Edits to a nanobody against the quinol monooxygenase YgiN

A valine on one strand of YgiN, a quinol monooxygenase from Actinomycetes, offers a binder two things at once: a backbone to hydrogen-bond with and a nonpolar side chain to lean against. Here a nanobody meets that strand and the helices beside it. All structures and binding outcomes below are computed, not measured.

Target sequence: MSVVVVATISPKAEHAEEVRQAVLETVPRVHEEPGCERYSLHEGSDGALVMVEKWESPEALAAHGKADPLSELSGRLEGKLTGPPSVTVLDALPAGDPAKGAL

Starting nanobody: QVQLVESGGGVVQPGRSLRLSCAASGFTTNYLDSGWYRQAPGKQRELVAYIEFFLGDTRYADSVKGRFTISRDNSKNTMYLQMNSLKPEDTAVYYCARIEEFFFRETYWGQGTQVTVSS

Folding the sequences together gives this model.
């Protein structure tokens, strides 16, 4: 069962560019992880970094949480965020056109 | 503000039951494991019962298997510890915890609730 995740990273203002770059560098490494179907970075007008993710299974997501790319990223971000990242795991509610109503 | 509030502790005789509750509020993330820990005087805090967020798998300390049951009600953002057949060695402060390991390893603790089992 595929899993959708929205994660938000909120950099401290004085670290914003450094954090953005660290996350950007991590993206291609995550794309190589087993079961990664989508890992797509976005930035809000307030500087928050939002990752929209799709994983093949709950097990693939759990493995991602323990994998080197994320572990190394968390070390680089220590002390540079306004608070802990927000991670929301979502259940899909598909509707309408499958190409538009599902990730 | 993240907050975990335990309730249900007290003084009971051996063989009796108690049910602890832990209400959570202020969390902006739902990918958290949950657990109950306890600390007896002069001892280290130890895991009692644990429930994994994703698969809902439970784990128990050997000393409580078959007597204690962890459960959760996600609609109320509350978890429970049913403690049956209590023994004097179960006397401790019981803490609920939410555990985030996804980015930074962070454990969020409640204030603790005292359980005393004495004859």
């Amino acid at each position: 069962m595929s899993v959708v995740v929205v994660a938000t990273i909120s950099p401290k203002a004085e670290h914003a560019e450094e954090v953005r770059q660290a996350v950007l560098e991590t993206v291609p490494r995550v794309h190589e992880e087993p079961g990664c179907e989508r890992y797509s970075l976005h930035e809000g007008s307030d500087g928050a970094l939002v990752m929209v993710e799709k994983w093949e299974s709950p097990e693939a997501l759990a493995a991602h949480g323990k994998a080197d790319p994320l572990s190394e990223l968390s070390g680089r971000l220590e002390g540079k965020l306004t608070g802990p990242p927000s991670v929301t795991v979502l259940d899909a509610l598909p509707a309408g056109d499958p190409a538009k109503g599902a990730l | 503000q993240v907050q975990l509030v335990e309730s249900g502790g007290g003084v009971v005789q051996p063989g009796r039951s108690l049910r602890l509750s832990c209400a959570a509020s202020g969390f902006t993330t739902n990918y958290l494991d949950s657990g109950w820990y306890r600390q007896a005087p002069g001892k280290q805090r130890e895991l009692v019962a644990y429930i994994e967020f994703f698969l809902g798998d439970t784990r128990y300390a050997d000393s409580v298997k078959g007597r204690f049951t962890i459960s959760r009600d996600n609609s109320k953002n509350t978890m429970y510890l049913q403690m049956n057949s209590l023994k004097p060695e179960d006397t401790a402060v019981y803490y609920c915890a939410r555990i985030e390991e996804f980015f930074f390893r962070e454990t969020y603790w409640g204030q603790g609730t005292q359980v005393t089992v004495s004859s």

Numbering runs sequentially along each chain. The nanobody's first binding loop, CDR1, follows target residues S86 to V89. CDR2 reaches target P58 and L61, while CDR3 spreads three phenylalanines over a largely hydrophobic surface. Each mutant is made from, and compared with, the working design, meaning the best so far.

Q: What happens with F102Y and F103L in CDR3?

A: The mutant scores about level with the working design, which stays. Y102 hydrogen-bonds to target E53 but gives up target L61, H64 and G65. L103 trades target I9 for L73 and keeps the backbone hydrogen bond to target S74. Gains and losses may cancel.

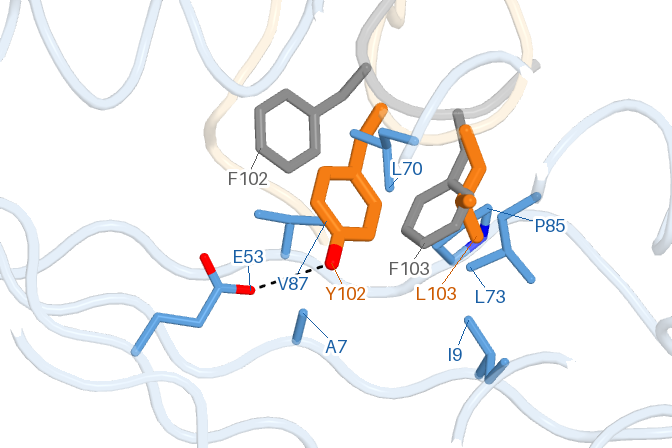
F102Y and F103L near target I9, E53, L70 and V87, with old side chains gray, new ones orange and target residues blue. Throughout, dashed lines are the polar contacts of just the one model drawn; the text counts only contacts that most of the models share.

Q: How does N30T in CDR1 fare?

A: It is a poorer predicted binder. N30 pairs backbones with target V87, rests against T88 and hydrogen-bonds to the backbone of V89. Threonine may lack the reach for this arrangement, though the mutant cannot be placed reliably.

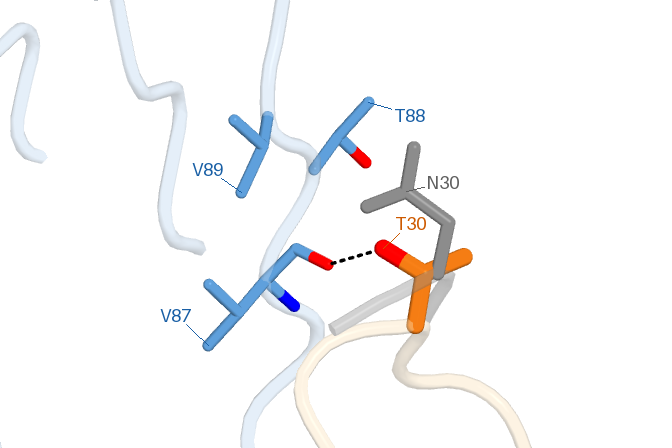
N30T beside target V87, T88 and V89.

Q: What about two tyrosines, F103Y and F104Y?

A: The pair scores below the working design. F103 lies against target I9 and L70, and F104 against target L77 and L81. Hydroxyls could be costly in such oily surroundings, but no dependable pose shows which edit matters.

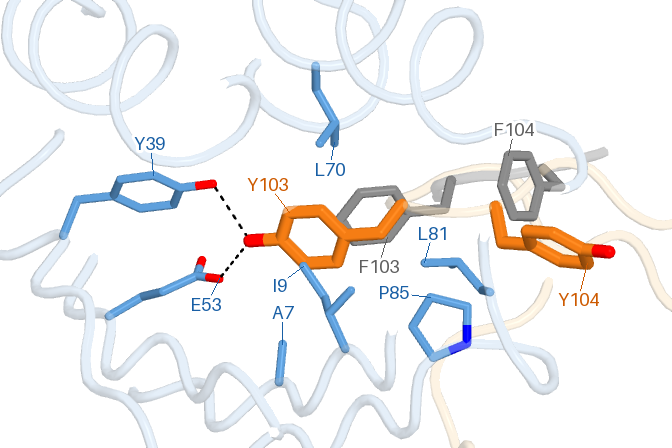
F103Y and F104Y with target I9, L70, L81 and P85.

Q: And F104L with Y108F, both in CDR3?

A: Predicted binding is poorer, and the binding geometry is uncertain. F104 spans target S74, L77, E78, L81 and P85, whereas Y108 only grazes target P84. Leucine may cover that broad patch less well, although the edits are not separated.

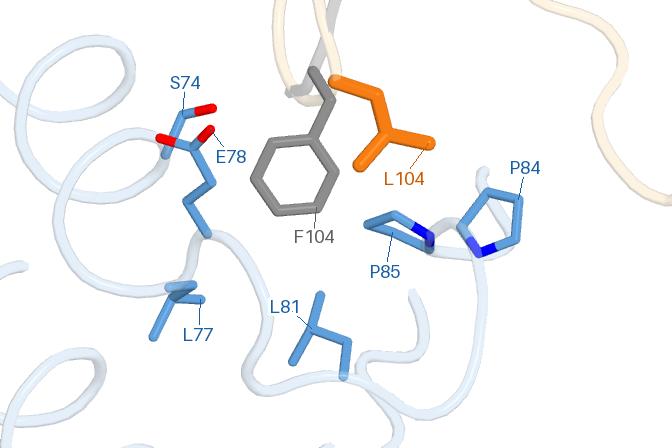
F104L among target S74, L77, E78 and L81.

Q: What comes of N30V with Y108W?

A: This mutant scores below the working design. Valine removes the polar amide beside the target strand, and tryptophan adds bulk at the rim near target P84. Without a trustworthy pose, either could be responsible.

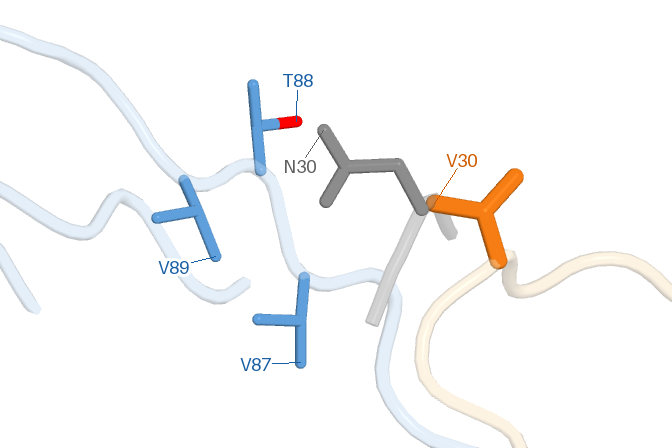
N30V next to target V87, T88 and V89.

Q: How do T29L in CDR1 and E101D in CDR3 compare?

A: They make a far poorer predicted binder, with no clear placement. T29 hydrogen-bonds to the backbone of target V87, while E101 has no stable target contact. Leucine is larger and has no hydroxyl, so disruption at the strand is plausible but unproven.

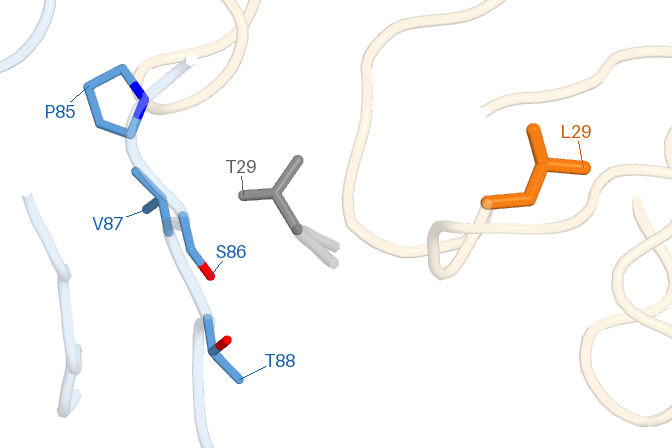
T29L laid onto the earlier design's pose, near target P85 to T88.

Q: What does F103L do alone?

A: It scores about the same and is not kept. Leucine holds on to target L70, S74 and P85, including the backbone bond to S74, and exchanges I9 for L73. An aromatic ring appears dispensable here.

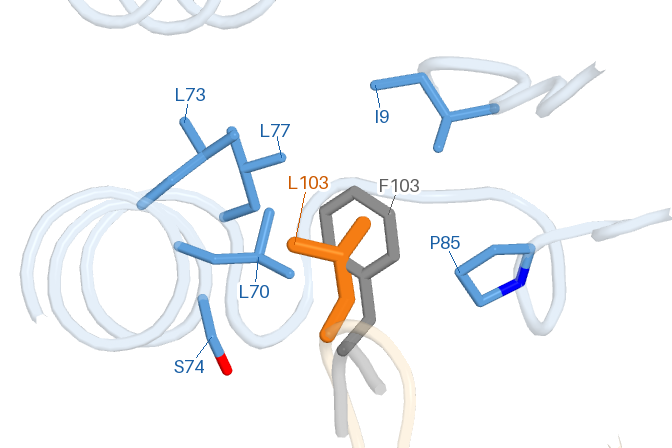
F103L among target I9, L70, L73, S74 and P85.

Q: What if charges arrive, with T29R and F104E?

A: The result scores far below the working design. Arginine puts a long chain where threonine fits against target S86 and V87, and glutamate brings negative charge toward target L77, L81 and the acidic E78. Both seem ill-suited, though the new contacts cannot be established.

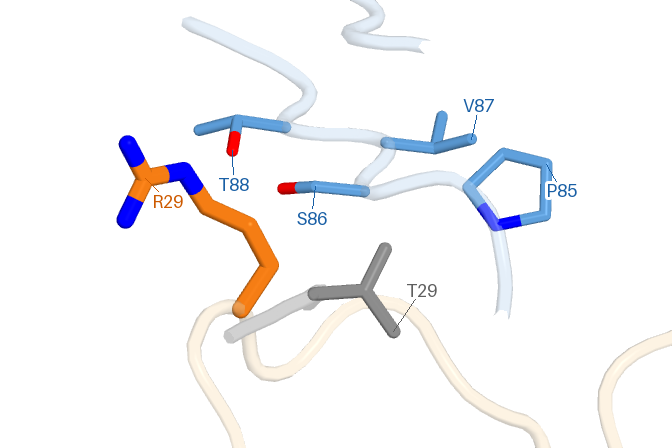
T29R overlaid on the earlier design's pose, beside target P85 to T88.

Q: How about T29S?

A: Predicted binding is essentially unchanged, so T29 stays. Serine keeps the hydrogen bond to target V87 and adds one to the backbone of P85. Meanwhile, binder F102 loses target V87 and binder F103 loses target I9. A small hydroxyl-bearing residue seems sufficient.

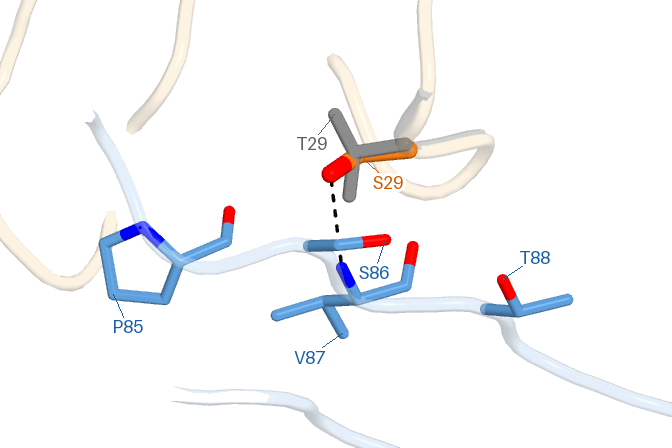
T29S alongside target P85, S86, V87 and T88.

Q: What follows from F54V in CDR2?

A: It scores above the working design and replaces it. Valine keeps target P58 and L61, lets go of V3 and V89, and picks up A62. Binder Y31 now reaches target L61 too. The smaller side chain may let both loops settle against this helix.

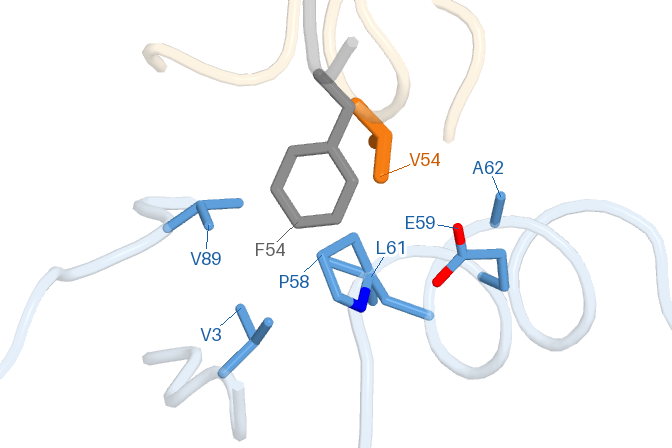
F54V with target V3, P58, L61, A62 and V89.

Q: Where do Y31R in CDR1 and F104Y land?

A: They score far below the working design. Y31 covers target L61, V87 and V89, a nonpolar patch unlikely to welcome arginine, and F104Y adds a hydroxyl near target leucines. The mutant has no reliable pose, and the blame cannot be divided.

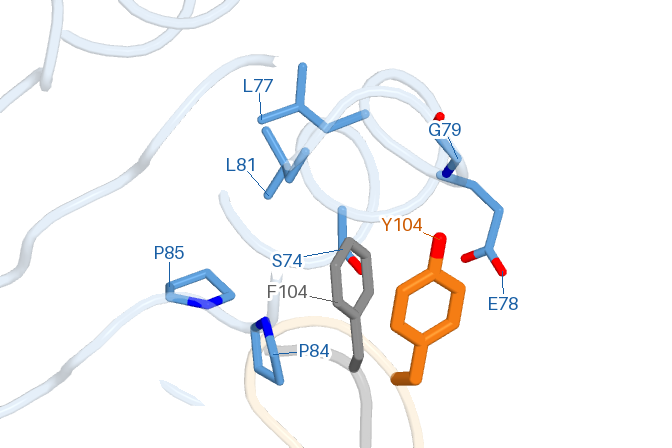
F104Y laid onto the earlier design's pose, near target L77, E78 and L81.

Q: What is the effect of F103N with F104D?

A: A far poorer predicted binder results. The two rings together cover target L70, L73, L77, L81 and P85. Short polar replacements probably forfeit much of that burial, though their positions are uncertain.

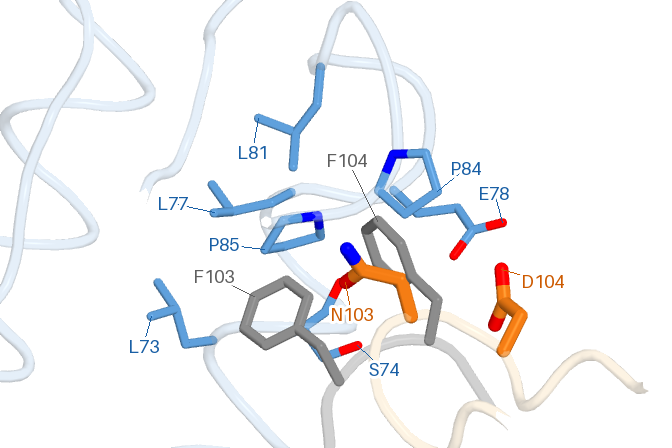
F103N and F104D overlaid on the earlier design's pose, with target L73, L77, L81 and P85.

Q: How does N30S do?

A: It scores below the working design. Serine preserves the hydrogen bonds to target V87 and V89 but no longer nestles against T88 and V89, and binder V54 loses target L61. Asparagine's shape seems to matter along with its bonding.

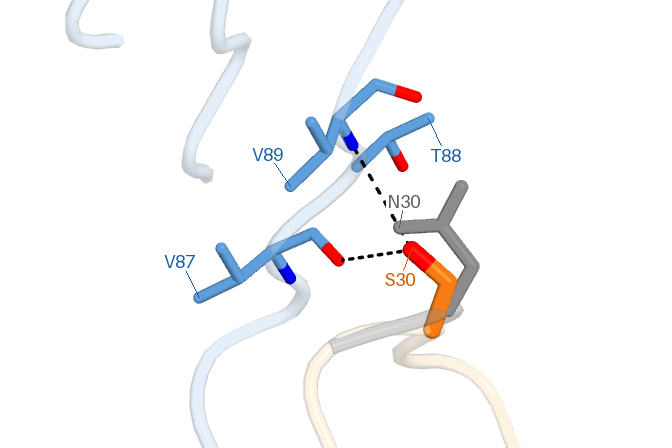
N30S beside target V87, T88 and V89.

Q: What about V54I together with F103L?

A: This is a better predicted binder, and both edits carry forward. I54 keeps target P58 and L61 and reaches V89 instead of A62. L103 drops target L77, and binder F104 loses target P85. The earlier tie for F103L hints that isoleucine's added reach helps, but that tie comes from a different background.

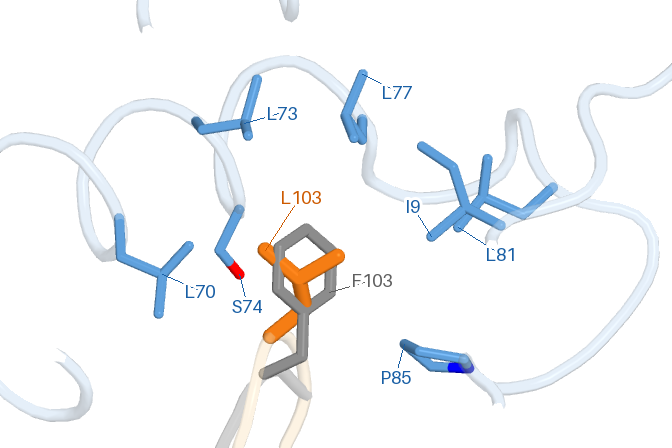
F103L amid target L70, L73, S74, L77 and P85.

Q: What does E101G change?

A: The mutant scores below the working design. A faint contact with target G65 disappears, yet binder L103 gains target I9 and binder F104 regains target P85. The contacts do not explain the drop; glycine may make CDR3 too flexible.

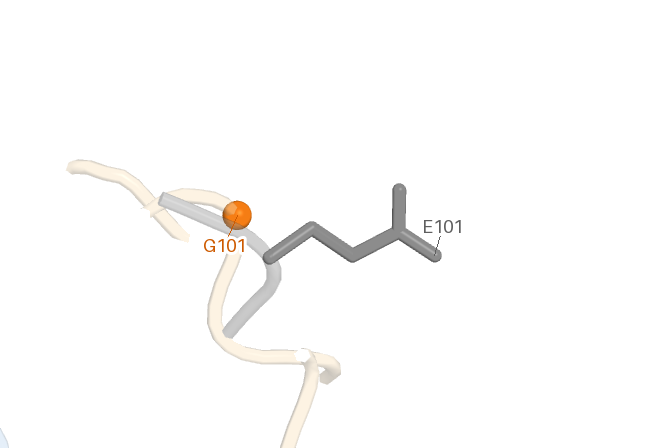
E101G, with no target residue close enough to be drawn.

Q: How does T29S fare alongside E100D in CDR3?

A: Together they score above the working design, and both are kept. S29 meets target V87 just as threonine does, and D100 brushes target P84 and P85 just as glutamate does. Binder L103 loses target L70. These contacts leave the gain unexplained, and neither edit can claim it alone.

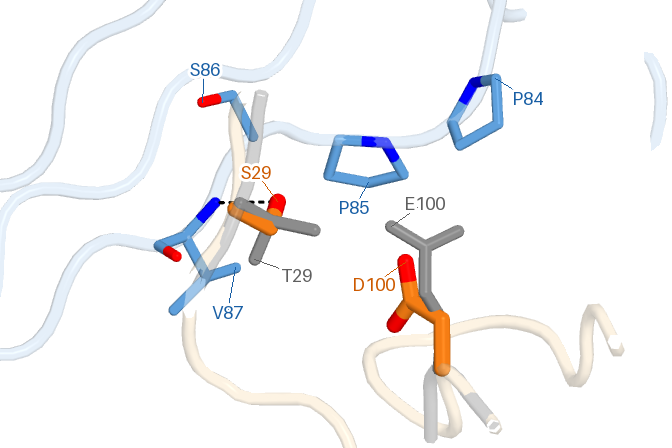
T29S and E100D near target P84, P85, S86 and V87.

Q: What happens with N30M?

A: Predicted binding is far poorer. Methionine retains only the backbone pairing with target V87, losing the hydrogen bond to V89 and the fit against T88 and V89. Binder Y31 also loses target V89, and binder F102 leaves target P85 and V87 for G65. Binder F104 gains target G83 and P84, apparently too little to offset a loosened strand.

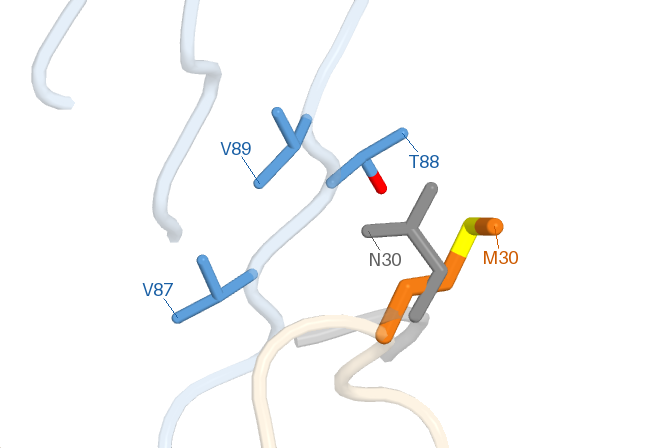
N30M next to target V87, T88 and V89.

The best design overall carries T29S, F54I, E100D and F103L relative to the start. It scores far above the starting nanobody, and its interface is predicted with moderate confidence.

Final nanobody: QVQLVESGGGVVQPGRSLRLSCAASGFTSNYLDSGWYRQAPGKQRELVAYIEFILGDTRYADSVKGRFTISRDNSKNTMYLQMNSLKPEDTAVYYCARIDEFLFRETYWGQGTQVTVSS

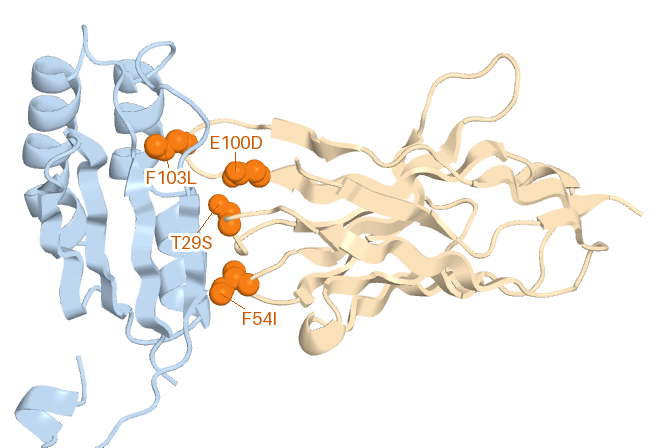
The whole final complex, with the target pale blue, the binder pale orange and side chains that differ from the start as orange spheres.

The predictions favor a binder that hydrogen-bonds to the target strand and surrounds it with hydrophobic contacts. In CDR1, that means serine or threonine at 29 for the backbone of target V87, asparagine at 30 to span target V87 to V89, and tyrosine at 31 over those valines. N30 has the firmest support, since threonine, serine and methionine each score below it as single edits.

In CDR2, they favor a branched aliphatic residue over phenylalanine at 54, facing target P58 and L61. On either side, binder F53 meets target V89 and binder L55 lies along the helix. In CDR3, the favored arrangement is F102 against target L70 and V87, leucine or phenylalanine at 103 with its backbone bonded to target S74, and F104 against target L77 and L81.

Avoid replacing binder N30 or putting glycine at 101. Bulky residues at 29, arginine at 31, polar residues at 103 and replacements for F104 also look unfavorable for predicted binding, though that evidence comes only from paired edits.